# Side-chain changes in a minibinder against a CZB domain-containing protein

A phenylalanine stood out at one end of the binding site, its ring surrounded by binder side chains. It belonged to the target, a CZB domain-containing protein from Thiodiazotropha, which presented a largely helical surface to a 64-residue minibinder. All structures were modeled, and every effect on binding described here is a prediction, not a measurement.

Target sequence: MNTQIATAAEQQCTVADEINKNICSIKDSSKLNADEANSTAATVNSLGNLASTLQSVIQQFKFSGDSGLDFSAAKSAHLAWKARLRSFLDGLSSLSHEEAVSHHDCVLGKWYYSDGLDQYGDIPEMRSIEKPHQELHQLIKKIIEKKESGQSNEAEALYTKIAPLSSTIINLLEQVERSIDRDDKAA

Starting binder: SAASLDPGTPAGRRALRRLRQRAEDMLERLRFVIKEFRKLLRNPRAAADPRTQKLHRIVEALMQ

Predicted structure:
Amino acid sequence: MNTQIATAAEQQCTVADEINKNICSIKDSSKLNADEANSTAATVNSLGNLASTLQSVIQQFKFSGDSGLDFSAAKSAHLAWKARLRSFLDGLSSLSHEEAVSHHDCVLGKWYYSDGLDQYGDIPEMRSIEKPHQELHQLIKKIIEKKESGQSNEAEALYTKIAPLSSTIINLLEQVERSIDRDDKAA
Amino acid sequence: SAASLDPGTPAGRRALRRLRQRAEDMLERLRFVIKEFRKLLRNPRAAADPRTQKLHRIVEALMQ
């Protein structure tokens, strides 16, 4: 391992320690100052880049046909949607109406309605993903509409409903993944 | 001085709450992706790749 790799690892470790400290300070809002909050926001963006790089590497190896990686990519893409929506609500990024409102056109949806259902559509939990995923995108549409119309408090209230739907979708994906593992072992 | 992130004002409290939510959402995503990345490292072809080895060292340093 060369010196450049060791230096990069040390820099990332220092950043992680700082963000963990700043998150604790954010939970105790009486102690957070503006400089610490701005540093935390910048660091969160840097960690987003790391998460995207890791996801990209994971997806590169899905060409091996590993079904676990297909489910991993779908779950990661879905969780990335929560972060995009949060960034949009904070005014830090734009979010197109078309990207957000179709459960067929997001990364999870494109996988689900092609390879996902083709390979796993006989598993009941796989079919059960469709309705909560459709409801999620309907909720996202409402959130975008409320934010764009200036009803930011209502958009925030709707955003609190994202977590239960997200958990349902992730749990169903994991149940399908476990069901495949059981069938493989039984065969 | 008067900062937009002042917890003494309603606007500052709202901004801090949004920042906390943003950080929590990003950490949730990062934890999940790290978990899946560690599963990837069980594949010998992936584990041998120099890019995954570099990322593995960064991930382990981050999780200390």

Each trial was made on, and compared with, the baseline, meaning the best design up to that point.

## Trial 1: L19E

With L19E, computed binding went down. Leu19, in the binder's first helix, had packed against target Ala37, Thr40 and Ala41, whereas glutamate only grazed Ala41. This small, mostly nonpolar patch probably offered a carboxylate nothing to replace the lost packing. Leucine was retained.

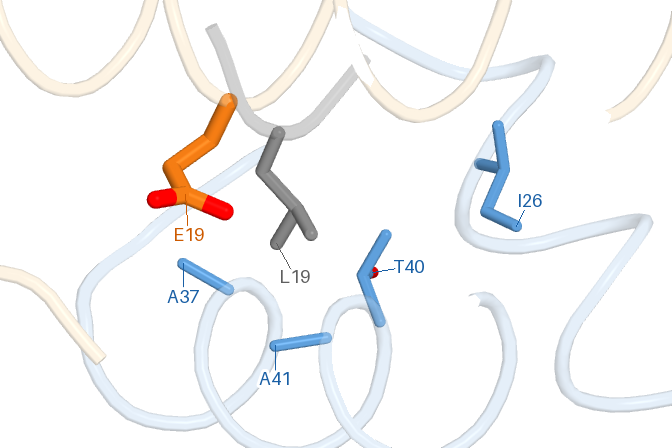
L19E beside target Ile26, Ala37, Thr40 and Ala41, with the old side chain gray, the new one orange and target residues blue. Throughout, dashed lines are the polar contacts of just the one model drawn; the description keeps to bonds found in a majority of the models.

## Trial 2: R29Q

R29Q left computed binding about level and was not kept. In the first helix, Arg29 had lain against target Ala51 and Ala80 and hydrogen-bonded to Ser52. Glutamine merely brushed Ala80 and Ala83, suggesting that the arginine's contacts had brought little net benefit.

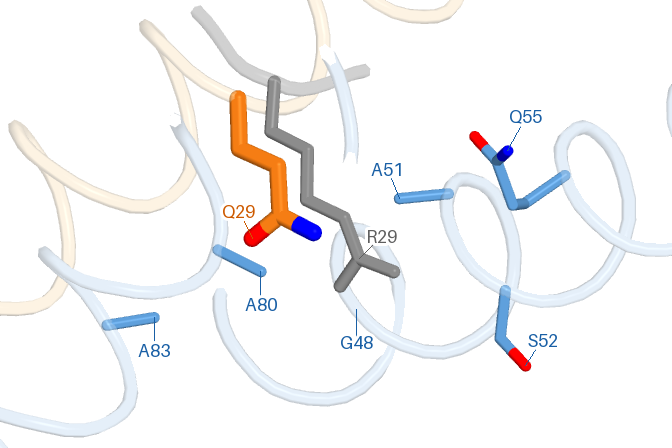
R29Q near target Ala51, Ser52, Ala80 and Ala83.

## Trial 3: R18Y and R57L

Together, R18Y and R57L were predicted to make little difference. Tyrosine packed on target Arg86, removing a close pairing of positive charges, but binder Glu28 lost its salt bridge to target Lys82. Position 57, in the third helix, had no lasting target contact with either side chain. Neither mutation was adopted.

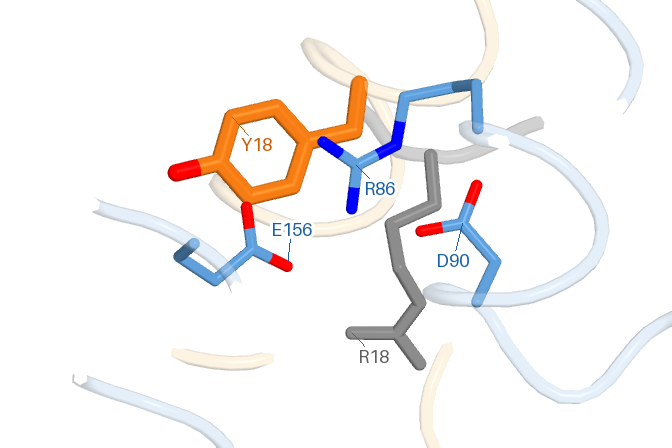
R18Y with target Arg86, Asp90 and Glu156.

## Trial 4: E36D

E36D was expected neither to help nor to hurt. The shorter acid preserved the first helix's hydrogen bond to target Ser72 but no longer packed against it, so that packing seemed dispensable. The baseline stood.

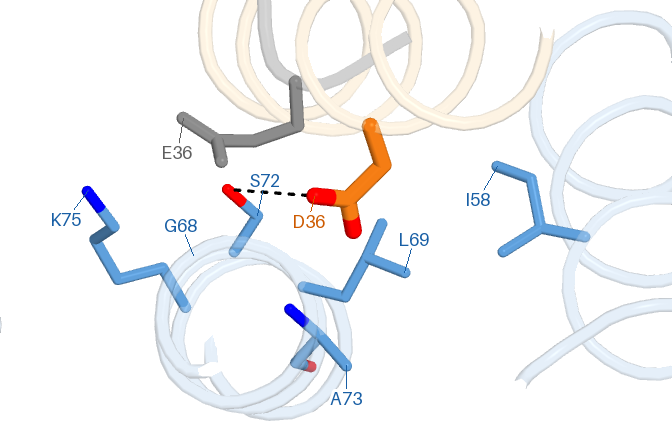
E36D near target Leu69, Ser72 and Lys75.

## Trial 5: E36L

Computed binding also held steady with E36L. Leucine gave up the hydrogen bond and nestled against target Ile58, Leu69, Ser72 and Ala73. Nonpolar packing may have substituted for the polar contact at this mixed surface. Glutamate stayed.

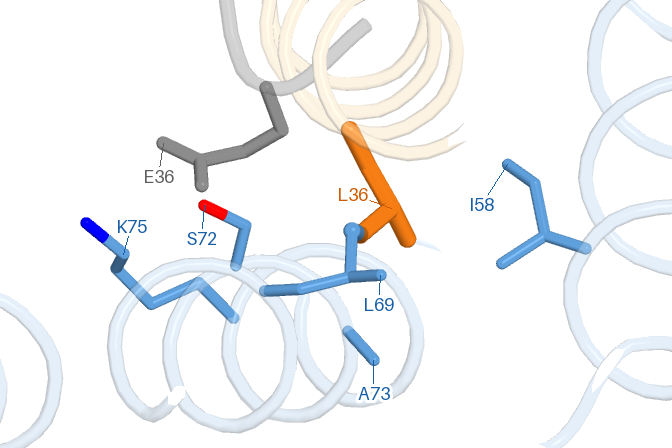
E36L among target Ile58, Leu69, Ser72 and Ala73.

## Trial 6: F37N and L40F

The pair F37N and L40F was predicted to impair binding severely. In the baseline's first helix, Phe37 covered target Leu54 and Ile58, while Leu40 met Val57, Ile58 and Phe61. The variant could not be placed reliably on the target. A polar amide and a bulkier ring may both have suited this hydrophobic stretch poorly, but their effects were inseparable. Both were discarded.

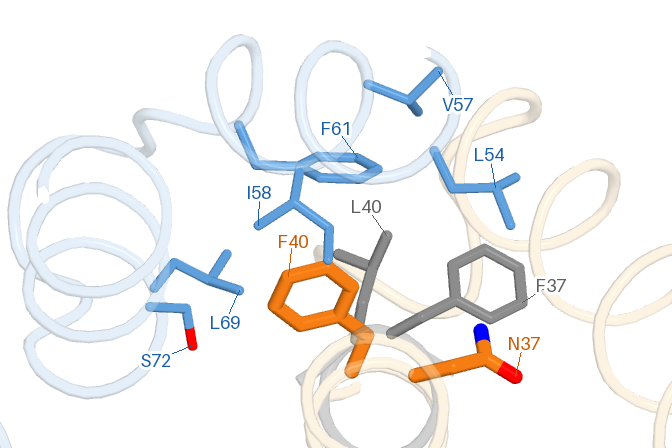
L40F and F37N with target Leu54, Val57, Ile58 and Phe61.

## Trial 7: Q21N and R45L

Combining Q21N and R45L sent computed binding sharply down. Gln21, in the first helix, had rested on target Tyr159, and Arg45, in the second, on target Phe61. No dependable model of the complex emerged, leaving the cause unresolved and the baseline unchanged.

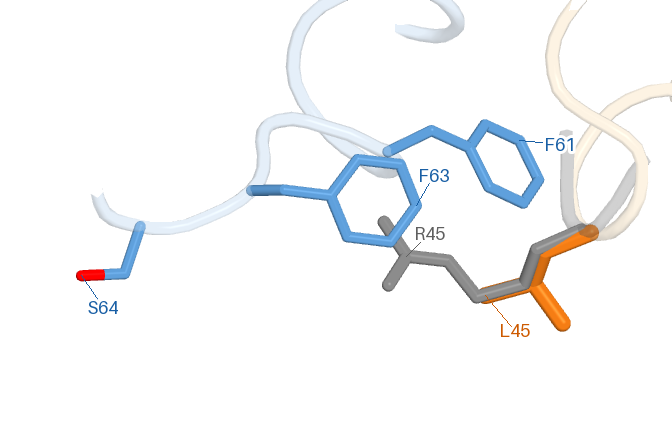
R45L near target Phe61, Phe63 and Ser64.

## Trial 8: A61R

A61R had no appreciable effect on computed binding and was set aside. In the third helix, alanine had made no consistent target contact, while arginine formed a salt bridge with target Asp17. Competition from water may have limited the value of this peripheral ion pair.

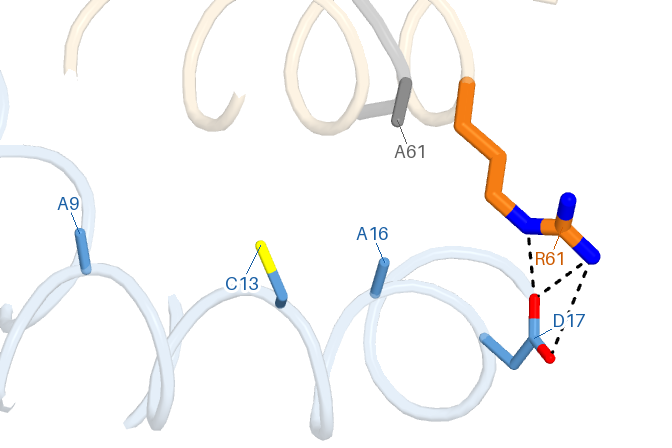
A61R near target Cys13, Ala16 and Asp17.

## Trial 9: R29Y

R29Y was predicted to improve binding greatly and became the baseline. Tyrosine lost the hydrogen bond to target Ser52, kept the packing on Ala51 and Ala80, and added Leu79. A broad, rigid ring probably filled this alanine-lined space better than flexible arginine or glutamine. Binder Val33 also reached target Gln55, but it had done so in trials 3 and 8 without an overall gain.

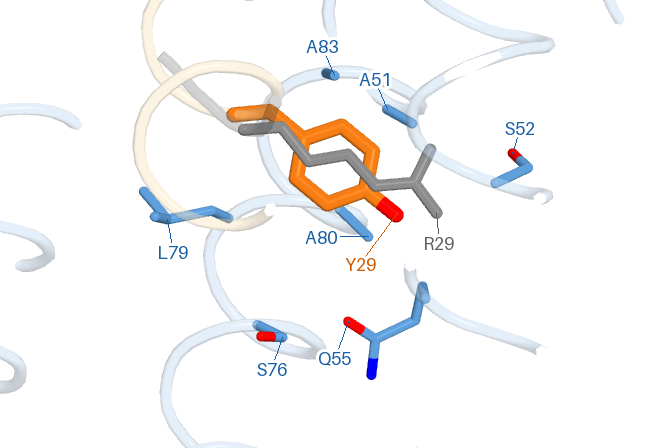
R29Y among target Ala51, Ser52, Leu79 and Ala80.

## Trial 10: E28L and F32I

E28L with F32I was expected to hurt. Both first-helix positions still touched target Leu79, but Leu28 could not form the salt bridge to target Lys82, and Ile32 lacked the ring's contact with target Ser76. Binder Asp25 took over pairing with Lys82, while binder Arg22 lost its salt bridge to target Asp90. Neither mutation could be singled out, and both were dropped.

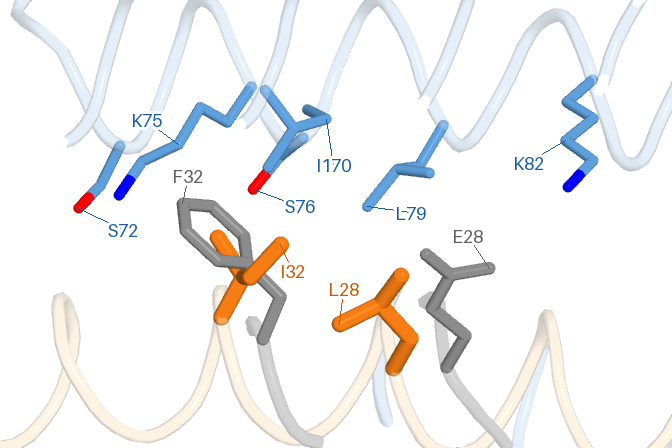
F32I and E28L with target Lys75, Ser76, Leu79 and Lys82.

## Trial 11: M26I and A46E

Computed binding fell with M26I and A46E. Isoleucine in the first helix retained methionine's contacts with target Val44, Leu47 and Gly48 but missed Ala83. In the second helix, glutamate packed on target Phe61 as alanine had. Shorter reach or a charge beside the ring could have been responsible. Neither change was kept.

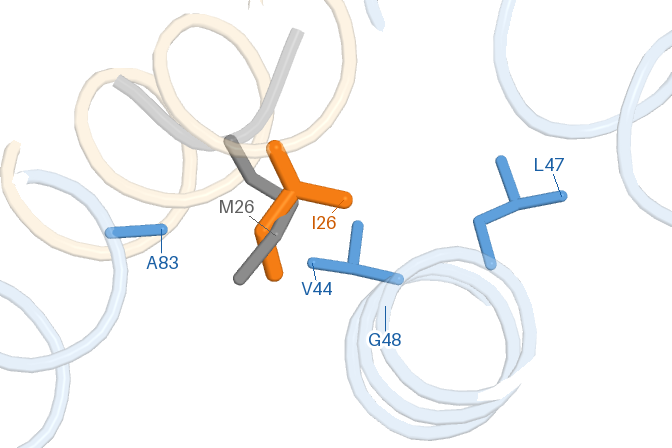
M26I with target Val44, Leu47, Gly48 and Ala83.

## Trial 12: L5F and F32A

L5F and F32A together raised computed binding, and both entered the baseline. In the N-terminal loop, phenylalanine extended leucine's contact with target Ala37 to Ala34 and Asn38. Ala32 kept only target Ser76, releasing Lys75 and Leu79. Binder Tyr29 gained a hydrogen bond to target Gln55, and binder Asp25 a salt bridge to target Lys82. Wider loop coverage or a closer fit of the helix might explain the gain, but neither mutation was tested alone.

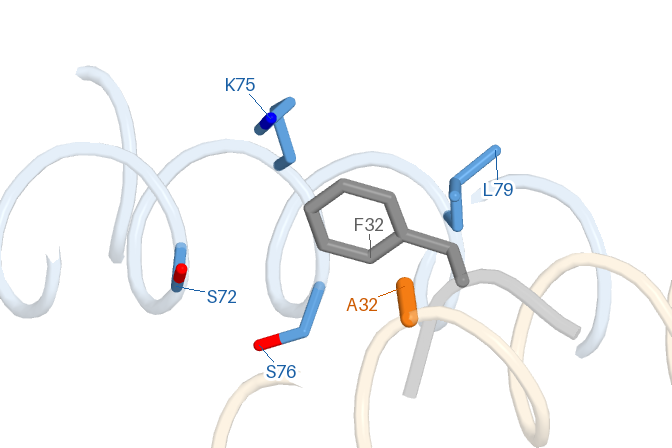
F32A near target Lys75, Ser76 and Leu79.

## Trial 13: K54R

With K54R, computed binding was essentially unchanged. Arginine in the third helix packed on target Gln12, where lysine had lacked a stable contact. Losses elsewhere, including the hydrogen bond from binder Tyr29 to target Gln55, may have offset this. Lysine remained.

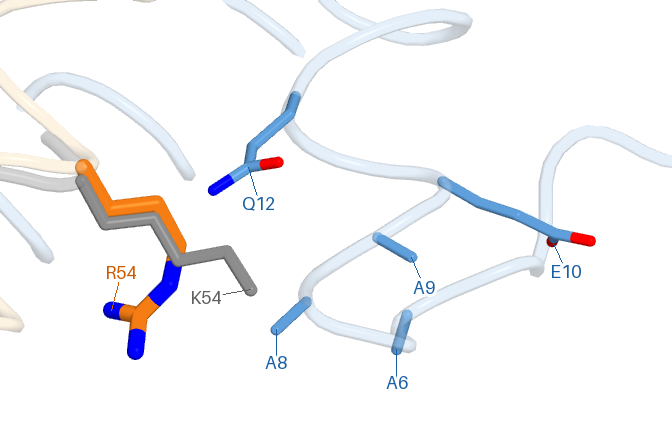
K54R near target Ala9, Glu10 and Gln12.

## Trial 14: R22T and R51H

R22T plus R51H was expected to hurt considerably. Arg22, in the first helix, had packed on target Arg86, Asp90 and Leu92 and formed a salt bridge with Asp90. Threonine managed only a hydrogen bond to that acid and touched Ser87 in place of Leu92. In the third helix, His51 met target Asn2 and Ala6, whereas arginine had skimmed Gln60. Losing the ion pair was a plausible cause, though not an isolated one. Both arginines stayed.

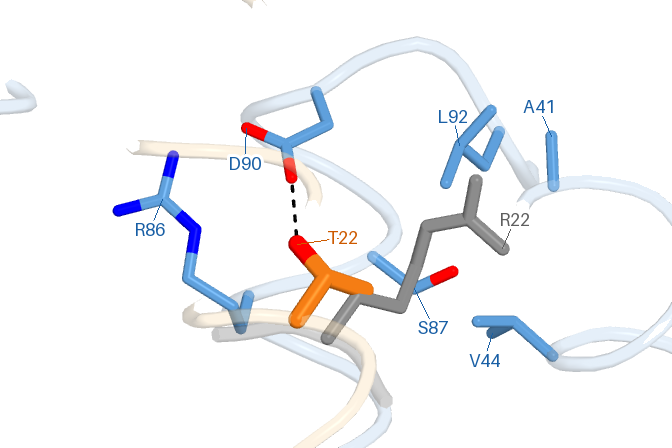
R22T with target Arg86, Ser87, Asp90 and Leu92.

## Trial 15: L40F

On its own, L40F was predicted to impair binding and was rejected. Binder Leu40 had sat against target Ile58, Phe61 and Phe63, and the ring exchanged Phe63 for Val57. Since both side chains are hydrophobic, shape probably mattered here.

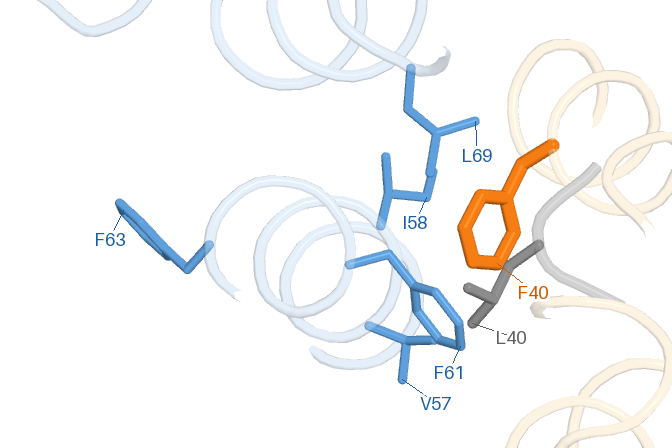
L40F among target Val57, Ile58, Phe61 and Phe63.

## Trial 16: A46W

A46W lowered computed binding steeply and was not adopted. Tryptophan kept the second helix's contact with target Phe61 and added Ser64, but binder Asn43 lost target Phe63 and binder Leu55 lost target Thr53. The large indole may have displaced its neighbors, a reading compatible with the decline when glutamate occupied this position in trial 11.

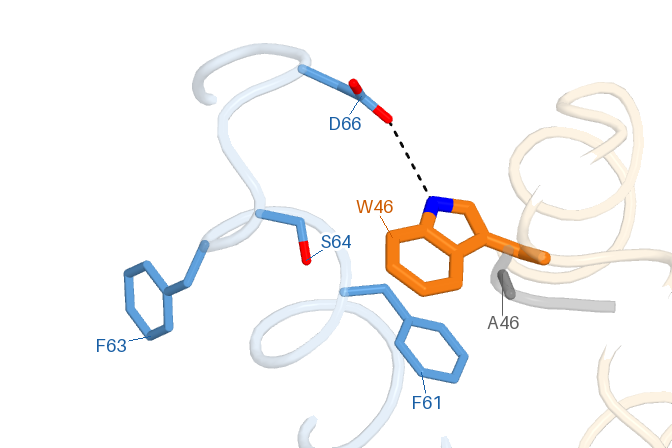
A46W near target Phe61, Phe63 and Ser64.

## The best design and the target's preferences

The best design came from trial 12 and carried L5F, R29Y and F32A. Its interface was modeled with confidence, and its predicted binding far exceeded that of the start.

Final binder: SAASFDPGTPAGRRALRRLRQRAEDMLEYLRAVIKEFRKLLRNPRAAADPRTQKLHRIVEALMQ

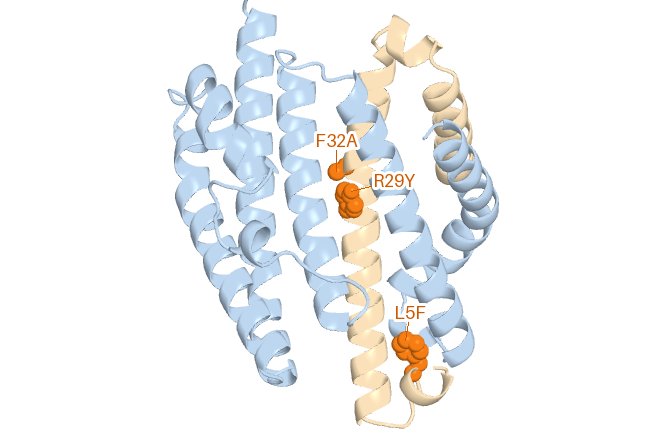
The final complex, with the target pale blue, the binder pale orange and side chains that differ from the start as orange spheres.

The predictions favored a first helix laying well-fitted hydrophobic side chains along the target. The clearest preference was for tyrosine at binder position 29, against target Ala51, Leu79 and Ala80. Single mutations also supported binder Leu19 over the target's Ala37 patch, and binder Leu40 and a small residue at position 46 beside target Phe61. Binder Phe5 and Ala32 were favored as a pair.

Paired trials gave weaker support for keeping binder Met26 and Phe37 on nonpolar surfaces, and binder Arg22 and Glu28 opposite target Asp90 and Lys82. Binder Leu30, Leu55, Val59 and Leu62 added hydrophobic packing but went untested. Position 36 accepted an acid or leucine, and new arginine contacts from the third helix brought no predicted gain. The changes to avoid, according to the models, were an acid at binder position 19 and bulky rings at positions 40 and 46.